Q: The target is a bacterial methyltransferase, possibly just one domain of it: MSNDTATATTTQSTWVASGPAGAVGSIHRTGDGFAIRVGREADYHGAYPTLDVAKRAMHAALGPGADRPEFTEH

The starting antibody Fv, numbered sequentially along each chain, is: VH: EVQLVESGGGLVQPGGSLRLSCAASGFTFSLYAMHWVRQATGKGLEWVSGIAFNGRTFYPDSVKGRFTISRENAKNSLYLQMNSLRAGDTAVYYCARLGIEGKDDIGGFDVWGQGTTVTVSS VL: DIQMTQSPSTLSASVGDRVTITCRASQSVSDWLAWYQQKPGKAPKLLIYKADSLQSGVPSRFSGSGSGTEFTLTISSLQPDDFATYYCKQDYGDVTFGQGTKVEIK

Structure prediction before any mutation:
């Protein structure tokens, strides 16, 4: 058996969340998981276990009635 | 065990103020948005406030300007400061956690406390 | 605000019955709809989120359907534990709940 097929690409570490009026936040991969930043906050917060949970947490932080953001990997 | 416990309810006169607390345990409180929902006796549920993990706050028009939601992540605590109380604010007040664990990016209030009763009466 | 109207307001049923509760929104809420069960003196309990997704630990006799403005909660075979009041809730706008549907013993 061979080792796993290597996906020898640059590990992506940032996802930008976009709403109707532009960027609303971002998600950054850390050693401990995924951290989020909403709006113009200076720092990333949290250590979410998966990207999907981080996306849900980001949406929740925008509040009731906020459009579901579109996430673009960078 | 995941748990929310409200306190601070009581009897207050119209125009008065009251501060509710909600103690969280069994989960990483700082990761979750938190909400207050109230219910008058024999009536339905009414959302009264929300707060994101980072302190952003949300209110319906019915309480905006009178109620202030806040949190202390270091103390695993959620608060509701209620000012200019009216008879129509009489209700059981629940704190609730907005779920983020699940398959989809839209969740519901997945953990609730048992509620604390506020009675506004002359 | 987006108004949520449930029907019926009260429903009498027997154990084993199929129960259907409808929730109508005053404008589209997409699939941003949840269902809650509440027993007297207790806090609400989440049953269904995102219109049709079953919350962990909820019996499979509960199901949700719909999108946009019309949503249905179905209990396929009513059990004694299911006599309660049920609420729909949307969060497409500021959070609003339906007025509730009380399911009572016939």
């Amino acid at each position: 058996m061979s080792n796993d097929t290597a996906t020898a690409t640059t590990t992506q570490s940032t996802w930008v969340a976009s709403g109707p009026a532009g960027a609303v936040g971002s998600i950054h991969r850390t050693g401990d998981g995924f951290a989020i930043r909403v709006g113009r906050e200076a720092d990333y917060h949290g250590a979410y276990p998966t990207l999907d949970v981080a996306k849900r947490a980001m949406h929740a932080a925008l509040g009731p009635g906020a459009d579901r953001p579109e996430f673009t990997e960078h | 065990e995941v748990q929310l416990v409200e306190s601070g309810g009581g009897l207050v006169q119209p125009g008065g103020s009251l501060r509710l607390s909600c103690a969280a345990s069994g989960f990483t409180f700082s990761l979750y948005a938190m909400h207050w929902v109230r219910q008058a006796t024999g009536k339905g549920l009414e959302w009264v406030s929300g707060i994101a993990f980072n302190g952003r706050t949300f209110y319906p028009d019915s309480v905006k300007g009178r109620f202030t939601i806040s949190r202390e992540n270091a103390k695993n605590s959620l608060y509701l400061q209620m000012n200019s109380l009216r008879a129509g604010d009489t209700a059981v007040y629940y704190c609730a956690r907005l779920g983020i664990e699940g398959k989809d990016d839209i969740g519901g209030f997945d953990v609730w406390g048992q509620g604390t009763t506020v009675t506004v009466s002359s | 605000d987006i108004q949520m109207t449930q029907s019926p307001s009260t429903l009498s049923a027997s154990v084993g019955d199929r129960v259907t509760i409808t929730c109508r929104a005053s404008q589209s809420v997409s699939d941003w709809l949840a269902w809650y069960q509440q027993k007297p003196g207790k806090a609400p309990k989440l049953l269904i989120y995102k219109a049709d997704s079953l919350q962990s630990g909820v019996p499979s006799r509960f199901s949700g359907s719909g999108s946009g403005t019309e949503f249905t909660l179905t209990i396929s075979s009513l059990q004694p534990d299911d006599f309660a009041t049920y609420y729909c809730k949307q969060d497409y706008g500021d959070v609003t709940f339906g007025q509730g549907t009380k399911v009572e013993i016939k």

A: Every structure and binding effect here is computed, not measured.

Q: Take H: and L: as the binder's heavy and light chains, and unprefixed residues as the target's. The first round is H:A52T + H:G102R + H:D105V. The alanine packs on A61, the glycine grazes R56, and the aspartate forms a salt bridge with R68. Is this variant predicted to bind worse?

A: Yes, worse, and it has no reliable pose. Valine cannot form that salt bridge, and arginine may repel R56, but the effects cannot be separated.

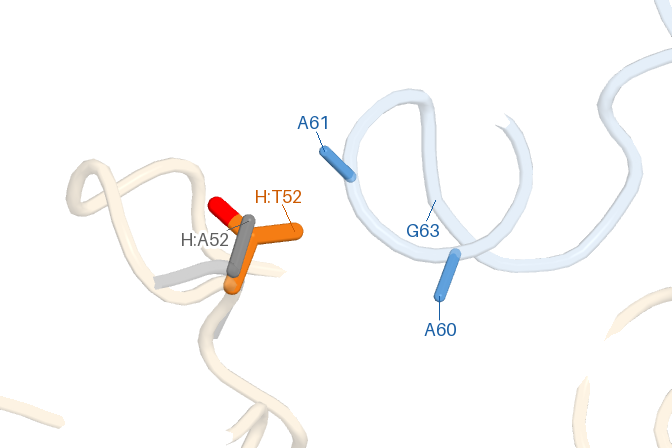
H:A52T near A60, A61 and G63, with the old side chain gray, the new one orange and target residues blue. Each close-up shows one of several predicted models, with close polar atoms joined by dashes; the text goes by what most predictions agree on, which may be fewer bonds.

Q: In CDR-H2, H:N54 hydrogen-bonds to E41 and H:F58 rests on L62, G63 and P64, while L:G93 brushes P64 and G65. Which way does H:N54Y + H:F58I + L:G93R shift predicted affinity?

A: Downward, with the binder's placement uncertain. Losing the flat ring against the P64 loop is one possible cause.

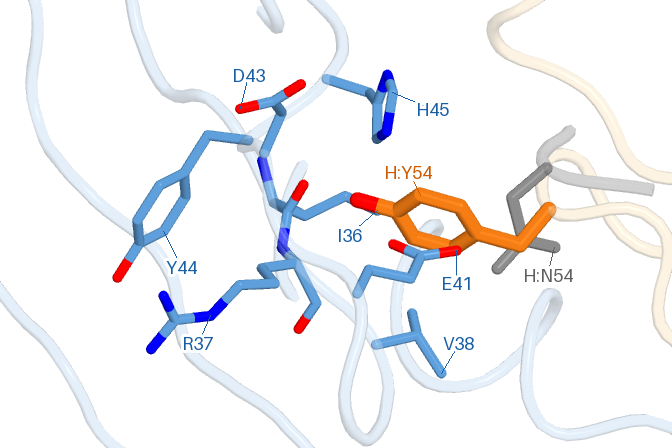
H:N54Y, overlaid on the earlier pose, near I36, V38, E41 and H45.

Q: H:I106, in CDR-H3, only skims R56 and H59. After H:I106F, does predicted binding go down?

A: No, it stays about level. The ring merely grazes R56, so its bulk probably adds little, though H:G102 gains a backbone hydrogen bond to R56. The starting design remains the running best.

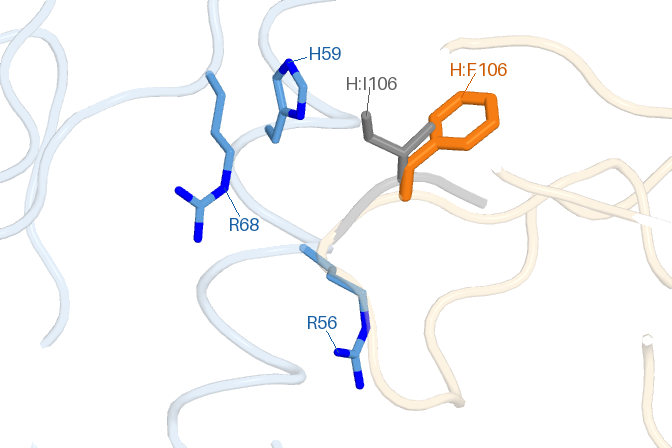
H:I106F near R56, H59 and R68.

Q: H:I100 packs on Y48, V53, R56 and A57, with a backbone hydrogen bond to R56. H:G107 lightly touches R56, and L:Y92 G65. Is H:I100T + H:G107Q + L:Y92H expected to bind worse?

A: No, about equally, and it is not kept. Threonine retains the hydrogen bond but loses the packing, and glutamine finds no lasting contact. New backbone bonds from L:H92 to G65 and H:G102 to R56, plus L:W32 packing on G65, may compensate.

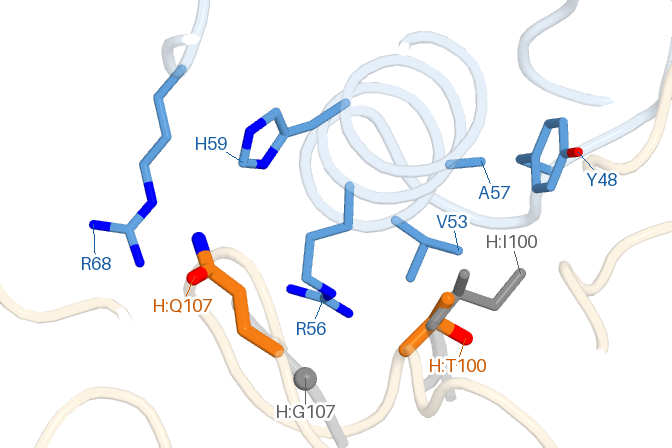
H:I100T + H:G107Q near Y48, V53, R56 and A57.

Q: H:L31, in CDR-H1, lies against G46 and Y48 and makes a backbone hydrogen bond to Y48. In which direction does H:L31A move predicted affinity?

A: Downward, and no dependable pose emerges. A methyl group is probably too small to cover Y48.

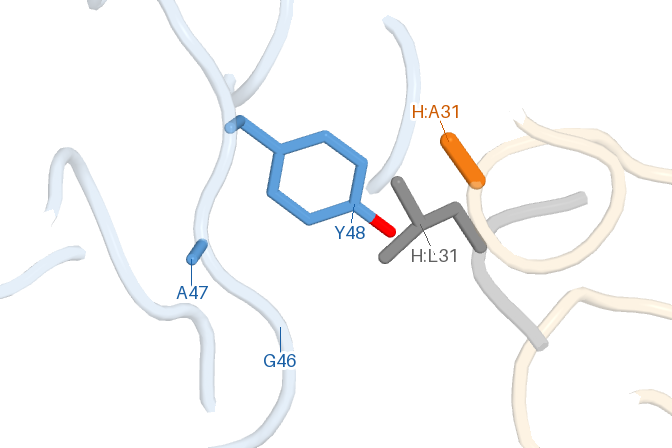
H:L31A near G46, A47 and Y48.

Q: With H:L31R replacing that same leucine against G46 and Y48, does predicted binding drop?

A: Yes, it drops, again with an uncertain pose. A long, charged side chain apparently does not suit this uncharged loop either.

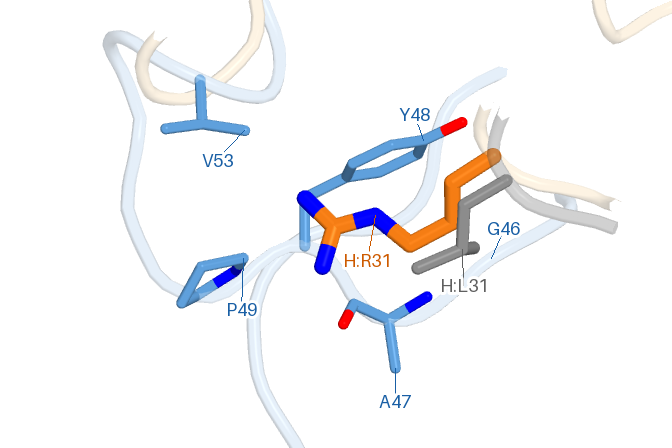
H:L31R, overlaid on the earlier pose, near G46, Y48 and P49.

Q: H:R56 brushes A61 and L62, while H:G99 and H:K103 graze the target's own R56. Is H:R56K + H:G99Y + H:K103Y predicted to bind worse?

A: Yes, worse, with no trustworthy placement. The faint original contacts do not explain it, though the tyrosines might distort CDR-H3.

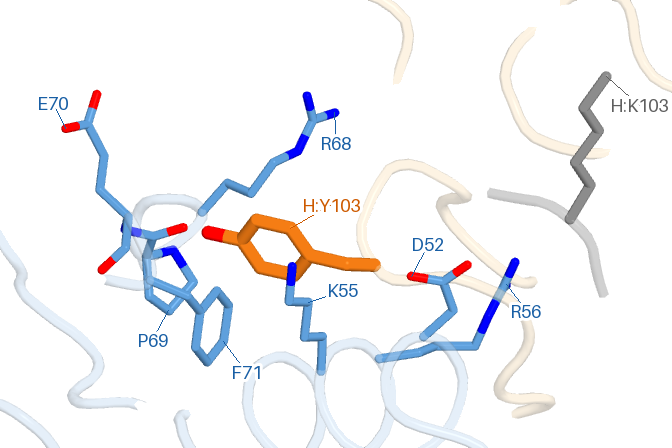
H:K103Y, overlaid on the earlier pose, near K55, R56 and R68.

Q: H:L31 sits on G46 and Y48, H:L98 packs on A60, and H:G99 skims R56. Where does H:L31F + H:L98Y + H:G99Y take predicted affinity?

A: Downward, and the pose is unresolved. The added rings may crowd the interface, but none can be singled out.

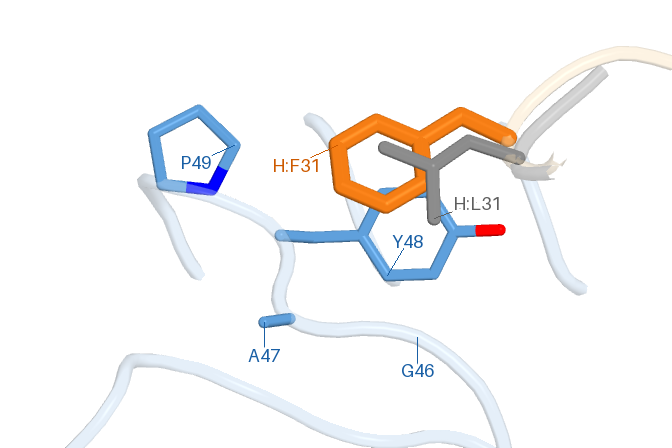
H:L31F near G46, Y48 and P49.

Q: H:G107, in CDR-H3, makes only glancing contact with R56. After H:G107F, does predicted binding go down?

A: No, it goes up, making this the running best. The ring packs on R56 and A60, probably filling space along the target helix that glycine leaves empty. L:W32 also gains packing on G65, and the like charges of L:K50 and R68 are no longer close.

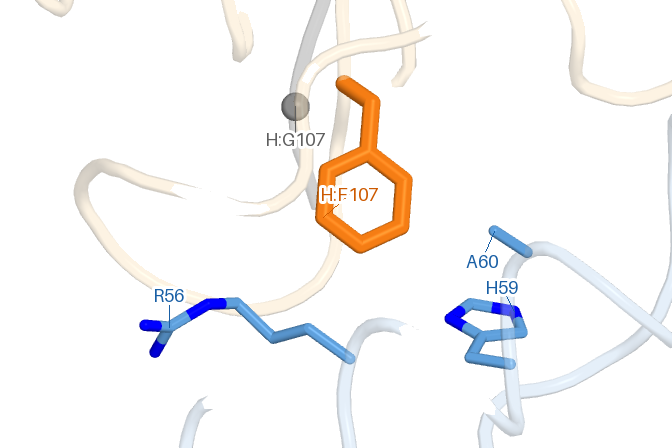
H:G107F near R56, H59 and A60.

Q: In this design H:L31 contacts G46 and Y48, H:D104 grazes R56, and L:W32 covers H59, G65 and A66. Is H:L31D + H:D104T + L:W32L expected to bind worse?

A: Yes, far worse, with no credible pose. Losing tryptophan's broad face could matter, as could putting a charge beside Y48.

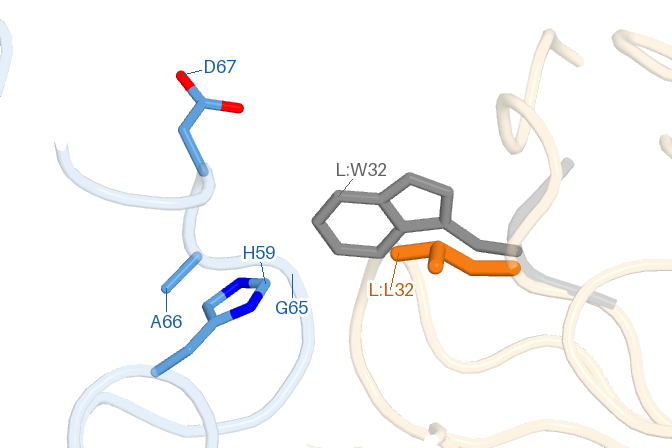
L:W32L, overlaid on the earlier pose, near H59, G65 and A66.

Q: H:A52 packs on A61, while H:G102 and H:D104 lightly touch R56. How does H:A52I + H:G102Y + H:D104S shift predicted affinity?

A: Sharply downward, and the binder cannot be placed reliably. Both variants that enlarge H:A52 fare badly, suggesting little room against A61, but both also replace H:G102.

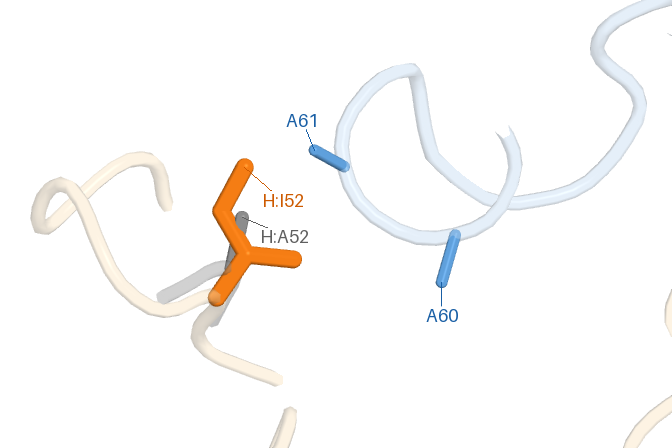
H:A52I near A60 and A61.

Q: H:R56 brushes A61 and L62, L:W32 covers H59, G65 and A66, and L:V95 rests on P64. After H:R56I + L:W32Y + L:V95P, does predicted binding fall?

A: Yes, it falls. Isoleucine grazes A61 and proline still packs on P64, but tyrosine holds only H59. L:D91 loses its backbone bond to G65, and H:L98 and H:F107 come off A60. The smaller ring may support the G65 loop less well.

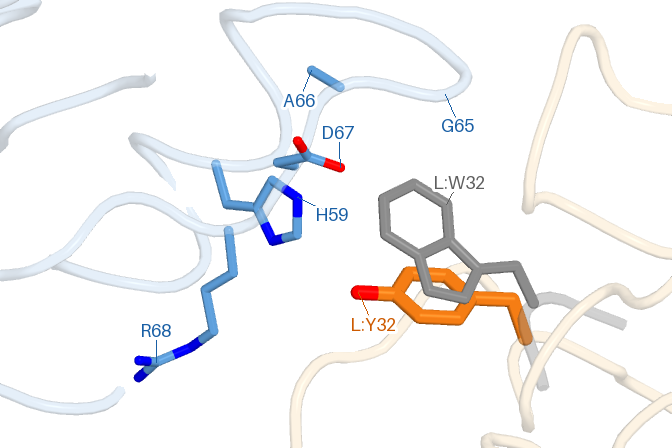
L:W32Y near H59, G65 and A66.

Q: H:L31 packs on G46 and Y48, H:R56 skims A61 and L62, and L:G93 skims P64 and G65. Is H:L31N + H:R56N + L:G93S predicted to bind worse?

A: No, better, and all three swaps enter the running best. H:N31 keeps the packing and backbone bond at Y48, and neighbouring H:S30 gains a backbone hydrogen bond to H45. H:N56 just touches A61, and L:S93 G65. A compact, neutral amide may seat CDR-H1 better, though the credit is shared.

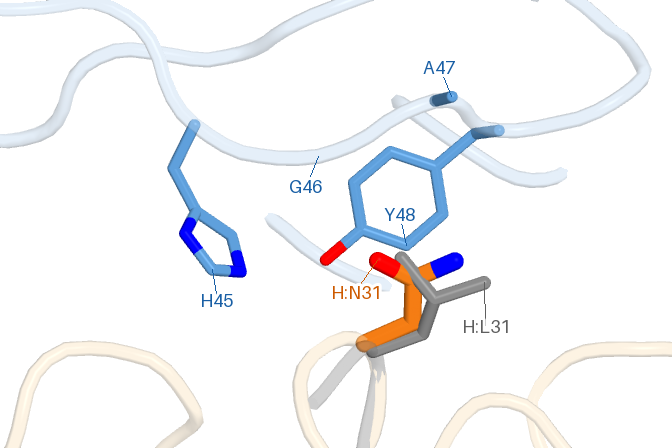
H:L31N near H45, G46 and Y48.

Q: H:N31 now packs and hydrogen-bonds at Y48, H:A33 grazes A60, and H:D104 grazes R56. Which way does H:N31I + H:A33V + H:D104N move predicted affinity?

A: Downward. Isoleucine keeps the Y48 contacts and valine packs on A60, but H:N104 has no stable contact. H:I100 loses its backbone bond to R56 and H:F107 its packing on H59, so a looser CDR-H3 may contribute.

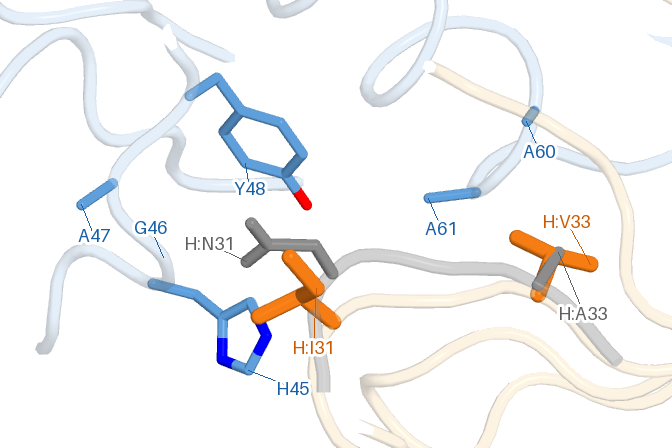
H:N31I + H:A33V near Y48, A60 and A61.

Q: H:A33 grazes A60, H:F58 lies on L62, G63 and P64, and H:K103 brushes R56. After H:A33V + H:F58W + H:K103D, does predicted binding go down?

A: No, it goes up, and this becomes the running best. Valine packs on A60, tryptophan extends the ring's coverage to A61, and H:D103 makes a backbone hydrogen bond to R56. Fuller packing and a negative charge near that arginine plausibly outweigh losing H:N54's bond to E41 and H:F107's packing on A60. No swap is isolated.

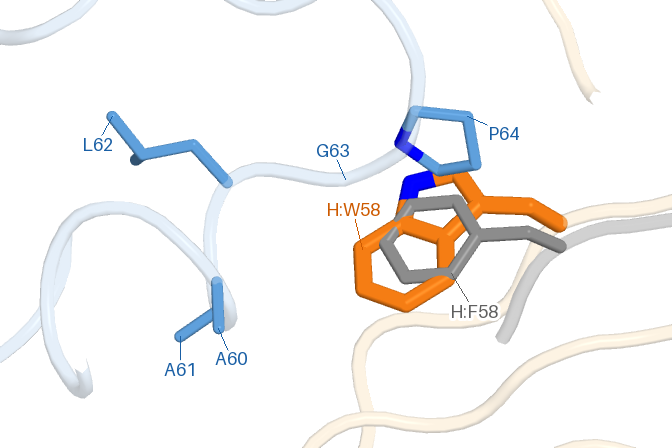
H:F58W near A61, L62, G63 and P64.

Q: H:N31 holds Y48, H:Y32 has no lasting target contact, and L:D94 skims P64. Is H:N31I + H:Y32H + L:D94T expected to bind worse?

A: Yes, far worse. Isoleucine packs on Y48 but lacks the backbone bond, histidine makes no steady contact, and threonine only brushes P64 and G65. The lost bond may contribute, but seems little for so large a drop.

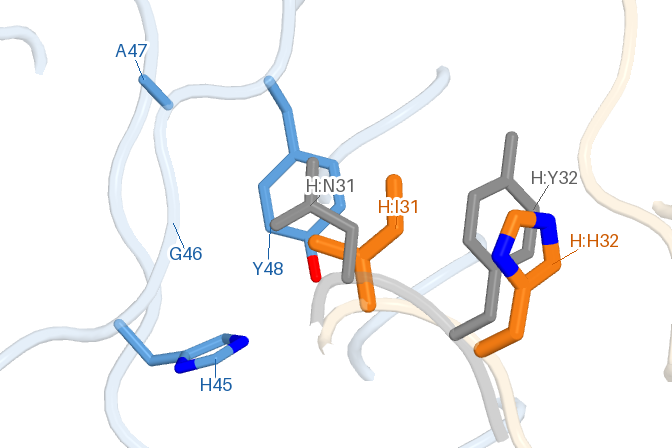
H:N31I + H:Y32H near H45, G46 and Y48.

Q: H:N31 sits on Y48, H:G102 makes a backbone hydrogen bond to R56, and L:Q55 has no steady contact. Where does H:N31I + H:G102S + L:Q55E send predicted affinity?

A: Steeply downward. The Y48 and R56 contacts persist and L:E55 finds no stable partner, so the contacts offer no explanation.

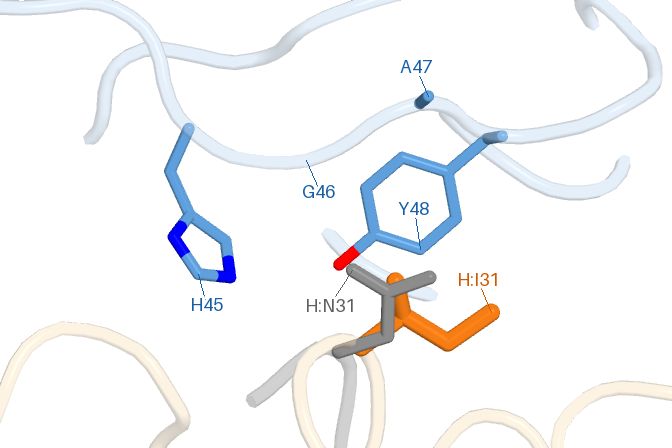
H:N31I near H45, G46 and Y48.

Q: With H:N31I alone, replacing the asparagine that packs and hydrogen-bonds at Y48, does predicted binding go down?

A: Yes, a long way, although isoleucine keeps both interactions. This swap could therefore account for much of the loss in the combinations containing it. The contacts do not show why, but a side chain that branches next to the backbone may strain the loop.

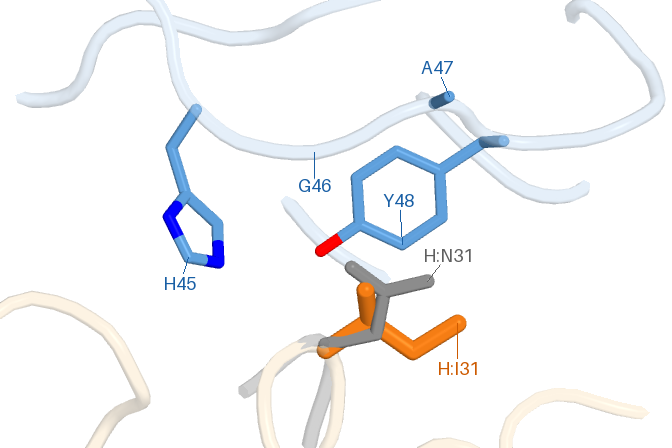
H:N31I alone near G46, A47 and Y48.

Q: Which design is best overall?

A: The one carrying H:L31N + H:A33V + H:R56N + H:F58W + H:K103D + H:G107F + L:G93S. It is predicted to bind far better than the start, with moderate confidence in its interface: VH: EVQLVESGGGLVQPGGSLRLSCAASGFTFSNYVMHWVRQATGKGLEWVSGIAFNGNTWYPDSVKGRFTISRENAKNSLYLQMNSLRAGDTAVYYCARLGIEGDDDIFGFDVWGQGTTVTVSS VL: DIQMTQSPSTLSASVGDRVTITCRASQSVSDWLAWYQQKPGKAPKLLIYKADSLQSGVPSRFSGSGSGTEFTLTISSLQPDDFATYYCKQDYSDVTFGQGTKVEIK

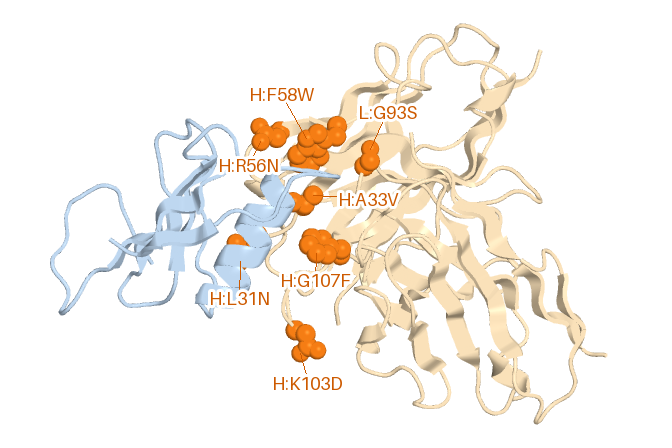
The whole final complex, with the target pale blue, the binder pale orange and side chains that differ from the start as orange spheres.

Q: What does this target want from a binder?

A: The predictions favor nonpolar cover along the target helix and the loop after it: H:V33 on A60, a small H:A52 on A61, H:W58 across A61 to P64, L:W32 on H59 and G65, and L:V95 on P64. The clearest single gain is the aromatic H:F107, which ends up against H59. H:F53 covers I36, V38 and H45, and H:I100 covers Y48, V53 and A57, though neither is tested alone.

They also favor acidic residues near the target's arginines, with H:D105 pairing with R68 and H:D103 beside R56. Backbone hydrogen bonds secure R56, G65, H45 and Y48.

At position 31 of the heavy chain, they favor a compact, neutral asparagine against Y48 and disfavor alanine, arginine and especially isoleucine. More tentatively, since the evidence comes from combined swaps, they argue against enlarging H:A52, putting tyrosine at H:G99 or shrinking L:W32.